Nanobody edits against cobalamin biosynthesis protein CbiX

The target was CbiX, a protein of vitamin B12 biosynthesis.

Target sequence: MAAPYIILLAHGSRDPQWKVPFERLHEQLSARHENVALAYWELTEPSLEQIVASVQAQGVTHCKVLPLFFSQGKHLREDLPAQIESLEQRHGLTLELLPPVGEHPSFAGFMELLISELISKEVAVP

Starting nanobody: EVQLVESGGGLVQAGGSLRLSCVASGITVSRSSLAWYRQPPGNERDWVATIQRSLTVYADSVKGRFTVSRDNAKNTLYLQMNSLEPEDTATYYCWDYSNEIWGQGTLVTVSS

Structure prediction before any mutation:
């Protein structure tokens, strides 16, 4: 039984520079986790469908989709779940849509660590 | 310094095959997200394929005909192109997403 893939889903942009932070994040995560892929929802490649097709071809039956968004807008609430259902039907696998990363409880914890680190740099020297 | 150097382009008849190489330095190919793009004469660069660790993803126009692979010992990315068509004529580029680096390109010409 193949392990589930985690698909990081970035929004996308026609600007190639927009992709760079997401590609660097994916590279860092992939250093410690084998089954992490990156897809773009709109405007650039690889698309979510292209990634799903490739992962399915490797025998994976369950993917988790993690949107790299701060919050849910109307587009995310309505269009993405419909697209997920369509992809599941067309490719014959389970795609579990997770809440956007900005809504995860750990996000506030991360922000607290970052803020504490920045403050500590300002007061670390006598 | 990160560098990507493509090679293996040339003139080939329709239906033929060609293998392109992208030799990398300053990055580790096995740990990088890399892509092949191509630029047909007088047109913009089009995405061809991406490799993310073991996952390979292809544009619809080349799916089934082109295969991406790598040789980690040589730190090299490959593009095997089969069943070539005149529409595949282009300069082919290797791209490193994380460092935003292109190679110099290698020209592939497919004649009828």

Numbering is sequential along each chain, with no antibody scheme applied. The site on CbiX comprised a largely polar helix from Gln17 to Ala31, a second helix from Gln50 to Gln58, the loop residues Glu45 and Pro46, and the strand residues Tyr5, Ala37 and Leu38.

Structures and outcomes alike were computed, not measured, with each binding effect judged from a predicted interface. Each round edited the nanobody and was compared with the best design so far, called the reference.

1. Three edits came together: Arg31 to Lys in CDR1, Thr56 to Pro in CDR2 and Glu100 to Gly in CDR3. Arg31 had grazed the target's Glu27, Thr56 had a backbone hydrogen bond to its Ser54, and Glu100 lay against its Gln17 and Val20. The modelled interaction got stronger, and this became the reference. Lys31 and Pro56 kept the old contacts, while Gly100 merely brushed its neighbours. These contacts did not explain the gain, and no single edit could be credited.

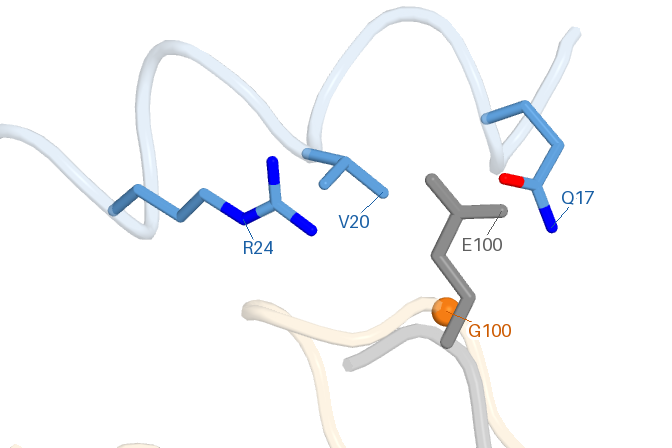
Glu100 to Gly near the target's Gln17, Val20 and Arg24, with the old side chain gray, the new one orange and target residues blue. Each close-up shows one of several predicted models, with close polar atoms joined by dashes; some don't hold up in repeat predictions, and the text doesn't count them.

2. Ser33 in CDR1, which had a backbone hydrogen bond to the target's Glu27, was changed to Asn. The predicted gain was large, and the edit was carried forward. Asn33 kept that bond, rested against Glu27 and hydrogen-bonded to the target's Glu23 and His26. The nanobody's Ser98 also settled against the target's Arg24. An amide reaches farther than a serine hydroxyl and can both donate and accept hydrogen bonds, which probably suited this polar helix.

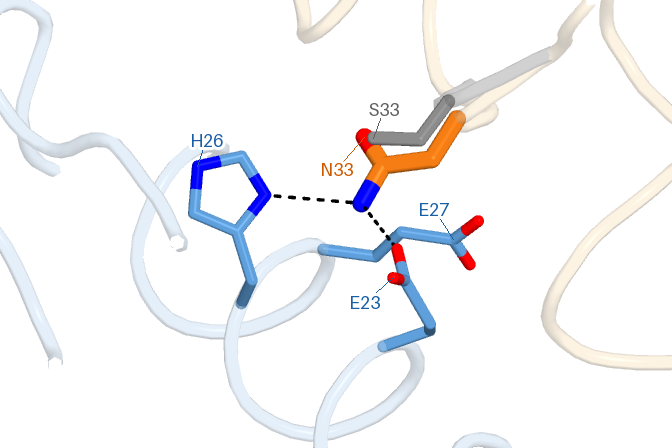
Ser33 to Asn, with the target's Glu23, His26 and Glu27.

3. Leu55 in CDR2 was shortened to Ala. The leucine had sat against Ser54, Val55 and Gln58 on the target's second helix. Predicted binding was sharply reduced, and the reference stood. Alanine only skimmed the helix, and the backbone hydrogen bonds from the nanobody's Ser54 and Pro56 disappeared. The leucine seemed both to fill a hydrophobic patch and to hold its loop in place.

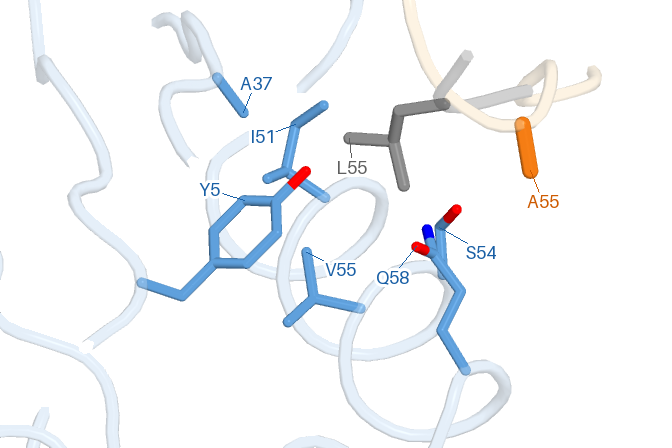
Leu55 to Ala, with the target's Tyr5, Ala37, Ile51, Ser54, Val55 and Gln58.

4. Val57 in CDR2, lying against the target's Pro46 and Gln50, became Ile. Predicted binding was essentially unchanged, so valine stayed. Isoleucine added contact with the target's Ile51, while Ser98 in CDR3 lost its packing against the target's Arg24. There was apparently room for another carbon, but little reward for it.

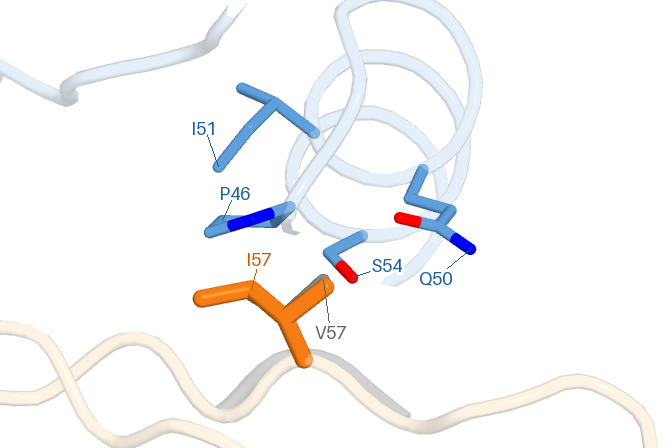
Val57 to Ile, with the target's Pro46, Gln50, Ile51 and Ser54.

5. Leu55, still against the target's Ser54, Val55 and Gln58, was changed to Phe. This was a much poorer predicted binder and was dropped. The ring reached the target's Ala37 but left Gln58, which also lost its hydrogen bond with the nanobody's Ser54. A new backbone bond from Gly100 to the target's Gln17 did not compensate. Shape probably mattered here as well as hydrophobicity.

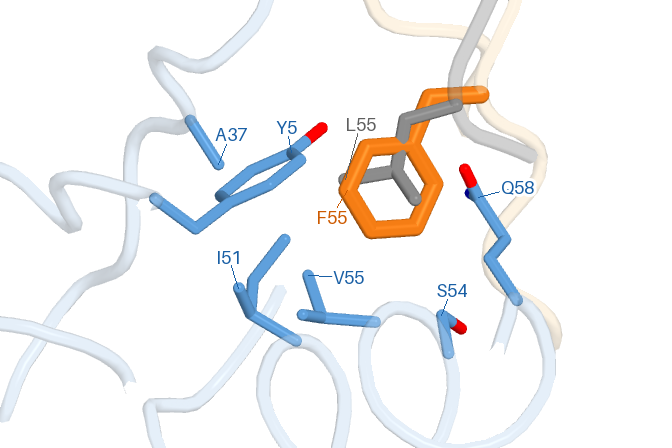
Leu55 to Phe, with the target's Tyr5, Ala37, Ile51, Ser54, Val55 and Gln58.

6. Gly100, in faint contact with the target's Gln17, was returned to Glu. The edit was computed to be favorable and entered the reference. Glutamate lay against the target's Val20, perhaps covering surface that glycine could not, although the nanobody's Trp95 and Ser98 lost packing against the target's Pro16 and Arg24. This suggested that glycine had not driven the gain in round 1, though position 33 had changed since then.

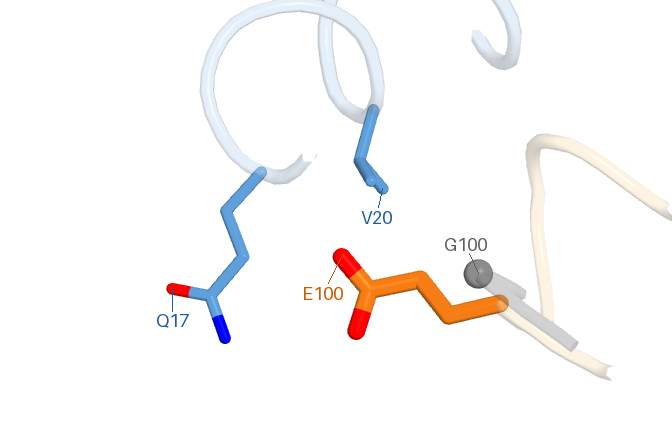
Gly100 to Glu, with the target's Gln17 and Val20.

7. Tyr97 in CDR3, which rested on the target's Lys19 and Glu23, became Leu. The modelled interaction was about as strong as before, and tyrosine was retained. Leucine held only Glu23, but Ser98 gained packing against the target's Glu23 and Arg24, and Glu100 hydrogen-bonded to its Gln17. Neighbouring residues may have made up for the missing ring.

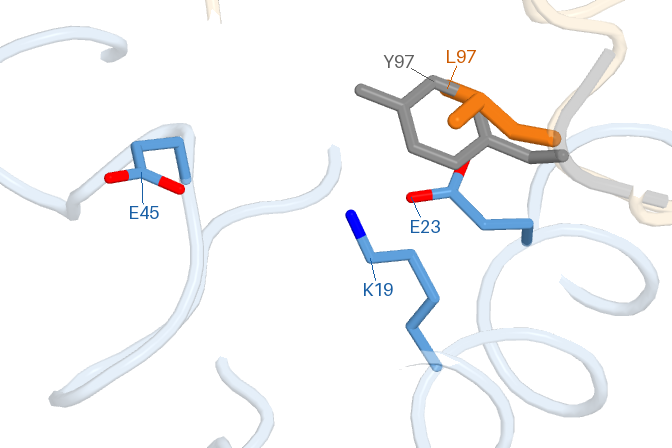
Tyr97 to Leu, with the target's Lys19, Glu23 and Glu45.

8. The edits were Leu55 to Asp, Tyr97 to Ser and Ser98 to Ala. Leu55 had lain on the target's second helix and Tyr97 on its Lys19 and Glu23, while Ser98 hydrogen-bonded to its Glu27 and, through backbone, to Arg24. A large predicted loss followed, and none was kept. Asp55 held only the target's Gln58, Ser97 made little contact, and Ala98 lacked the hydroxyl to bond with Glu27. Charge on a hydrophobic patch was a plausible cost, but the effects could not be separated.

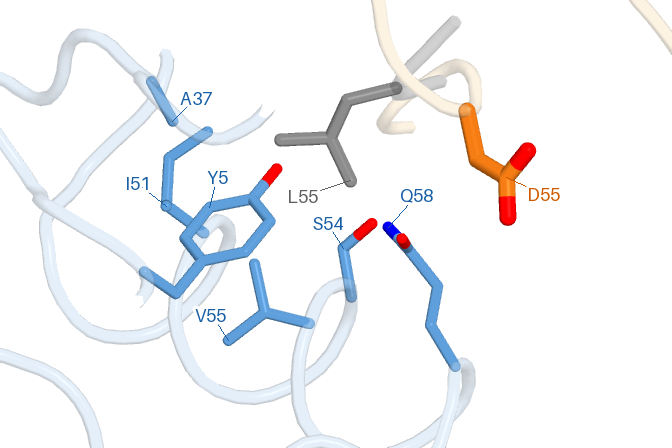
Leu55 to Asp, with the target's Tyr5, Ala37, Ile51, Ser54, Val55 and Gln58.

9. Val57 went to Met, Tyr97 to Phe and Ser98 to Asp. In this reference Val57 touched the target's Pro46, Gln50 and Ile51, while the other two met the first helix as before. The combination was computed to be strongly unfavorable and was set aside. The nanobody could not be placed reliably, so there were no contacts to interpret. Repulsion between Asp98 and the target's Glu27 was one possibility.

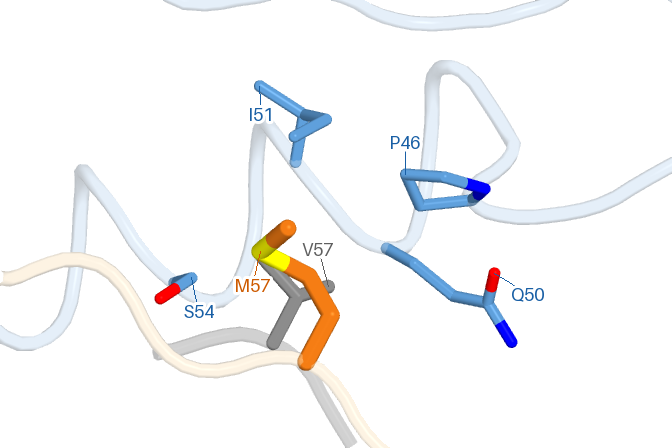
Val57 to Met, with the target's Pro46, Gln50, Ile51 and Ser54.

10. Lys31, which just reached the target's Glu27, was changed to Met. Predicted binding stayed about level, and the reference kept lysine. Methionine lay against the target's Ala31 instead, suggesting that this peripheral position did not need a positive charge.

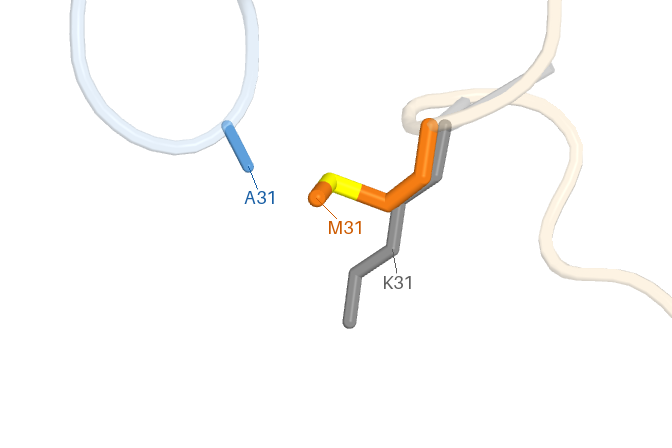
Lys31 to Met, with the target's Ala31.

11. Gln52 became Leu, Tyr58 became Phe and Tyr97 became Trp. Gln52, in CDR2, had touched the target's His26 and Leu38 and hydrogen-bonded to the Leu38 backbone. Tyr58 had grazed the target's Gln50, and Tyr97 had covered its Lys19 and Glu23. The modelled interaction got far weaker, leaving the reference in place. No trustworthy arrangement of the complex emerged. Leucine's side chain cannot make the glutamine's hydrogen bond, but the bulkier tryptophan could also have contributed.

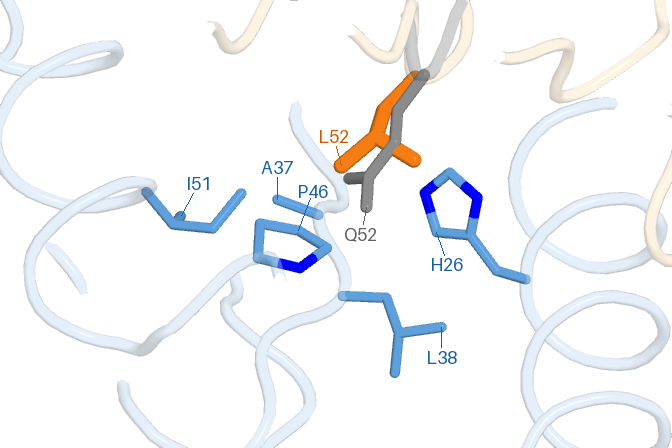
Gln52 to Leu, with the target's His26, Ala37, Leu38, Pro46 and Ile51.

12. Asn33, hydrogen-bonded to the target's Glu23, His26 and Glu27, was changed to Met. Predicted binding fell steeply, so asparagine stayed. Methionine rested against Glu23 with none of those bonds, and a new salt bridge from the nanobody's Arg53 to the target's Glu34 did not offset the loss. As in round 2, the amide's hydrogen bonds appeared to matter.

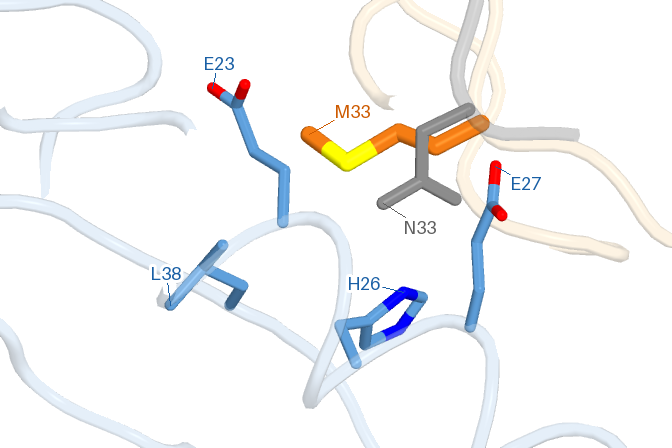
Asn33 to Met, with the target's Glu23, His26, Glu27 and Leu38.

13. This round combined Pro56 to Ser, Tyr58 to Arg and Ser98 to Tyr. Pro56 had a backbone bond to the target's Ser54, Tyr58 brushed its Gln50, and Ser98 bonded to its Arg24 and Glu27. The result was a far poorer predicted binder, and it was discarded. Positions 56 and 58 kept their contacts, and Glu100 gained a salt bridge to the target's Arg24. Tyr98, however, traded the Glu27 hydrogen bond for packing, while Asn33 lost its own packing there. The ring may have crowded this spot, though no variant isolated it.

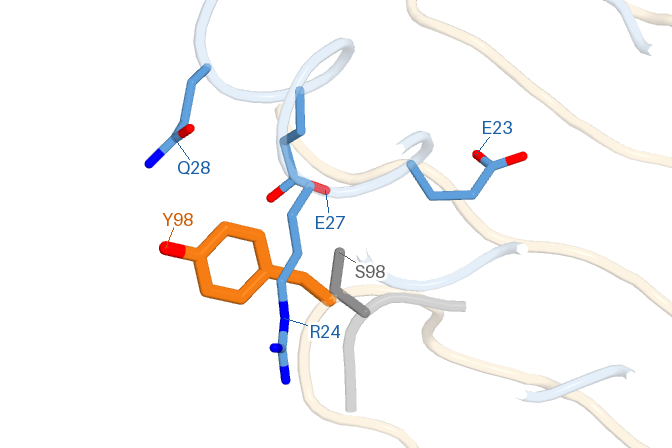
Ser98 to Tyr, with the target's Glu23, Arg24, Glu27 and Gln28.

14. Asn33 went to Arg, Tyr58 to Gln and Tyr97 to Glu. Asn33 had bonded to the target's Glu23, His26 and Glu27, Tyr58 had skimmed its Gln50, and Tyr97 had lain on its Lys19 and Glu23. The predicted loss was large, and the reference held. Arg33 kept the bonds to His26 and Glu27 and formed a salt bridge with Glu23, while Gln58 remained marginal. Glu97 brought negative charge beside that same Glu23. Repulsion or arginine's bulk could have been responsible.

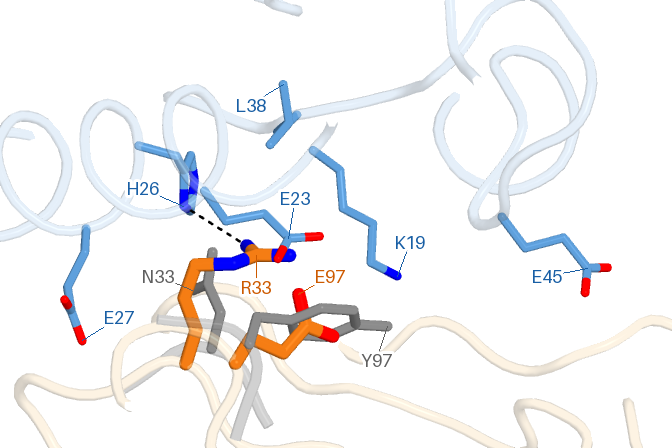
Asn33 to Arg and Tyr97 to Glu, with the target's Lys19, Glu23, His26, Glu27, Leu38 and Glu45.

15. Ser54 became Gly, Leu55 became Val and Tyr97 became Leu. Ser54 had a backbone hydrogen bond to the target's Gln58, Leu55 sat on the same helix, and Tyr97 touched the target's Lys19 and Glu23. Predicted binding was reduced, and the edits were not adopted. Gly54 lost the bond, the shorter valine made only light contacts, and Leu97 held just Glu23. Since Leu97 alone had been neutral in round 7, the CDR2 pair was the likelier cause.

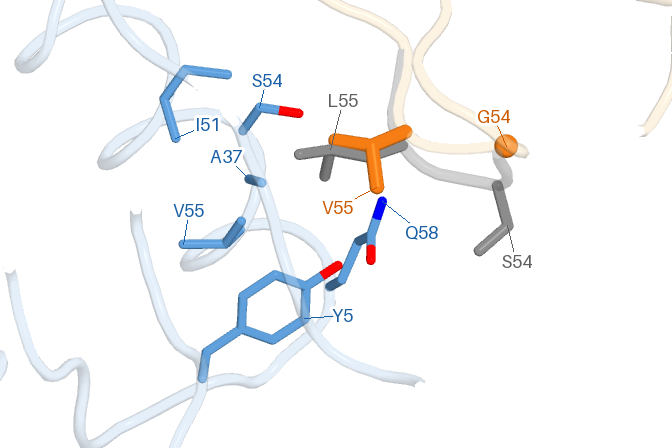
Leu55 to Val and Ser54 to Gly, with the target's Tyr5, Ala37, Ile51, Ser54, Val55 and Gln58.

16. Leu55, against the target's Ser54, Val55 and Gln58, was changed to its isomer Ile. The modelled interaction got weaker, so leucine remained. Isoleucine touched the target's Tyr5, Ala37 and Val55 but left its Ser54 and Gln58, and the nanobody's Val57 lost contact with the target's Ile51. Branching nearer the backbone probably fitted this helix less well.

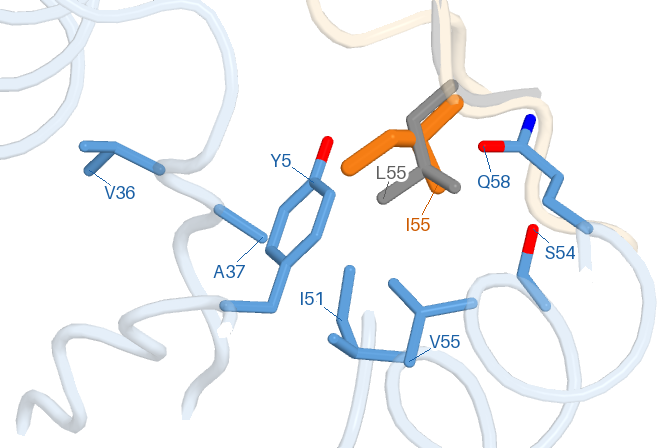
Leu55 to Ile, with the target's Tyr5, Val36, Ala37, Ile51, Ser54, Val55 and Gln58.

The best design was the reference from round 6, carrying Arg31 to Lys, Ser33 to Asn and Thr56 to Pro. It was a far better predicted binder than the start, with a confidently modelled interface.

Final nanobody: EVQLVESGGGLVQAGGSLRLSCVASGITVSKSNLAWYRQPPGNERDWVATIQRSLPVYADSVKGRFTVSRDNAKNTLYLQMNSLEPEDTATYYCWDYSNEIWGQGTLVTVSS

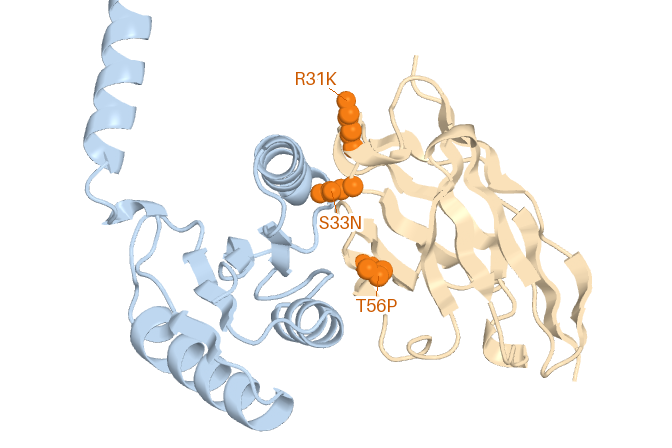
The whole final complex, with the target pale blue, the nanobody pale orange and side chains that differ from the start as orange spheres.

Against CbiX, the predictions favored a compact amide, Asn, at nanobody position 33 to hydrogen-bond with the target's Glu23 and His26, and Leu at 55 to fit its second helix. Glu was preferred to Gly at 100, beside the target's Val20. The nanobody's Gln52, Ser54 and Ser98 supplied further hydrogen bonds and seemed worth keeping, although they were only edited in combinations. Its Trp47 and Arg53 also contacted the target but went untested. There was latitude for Lys or Met at 31, Val or Ile at 57, and Tyr or Leu at 97.

The predictions argued against Met at 33 and against smaller, aromatic or differently branched residues at 55. Less certainly, they discouraged acids at 55, 97 and 98, and bulk at 98.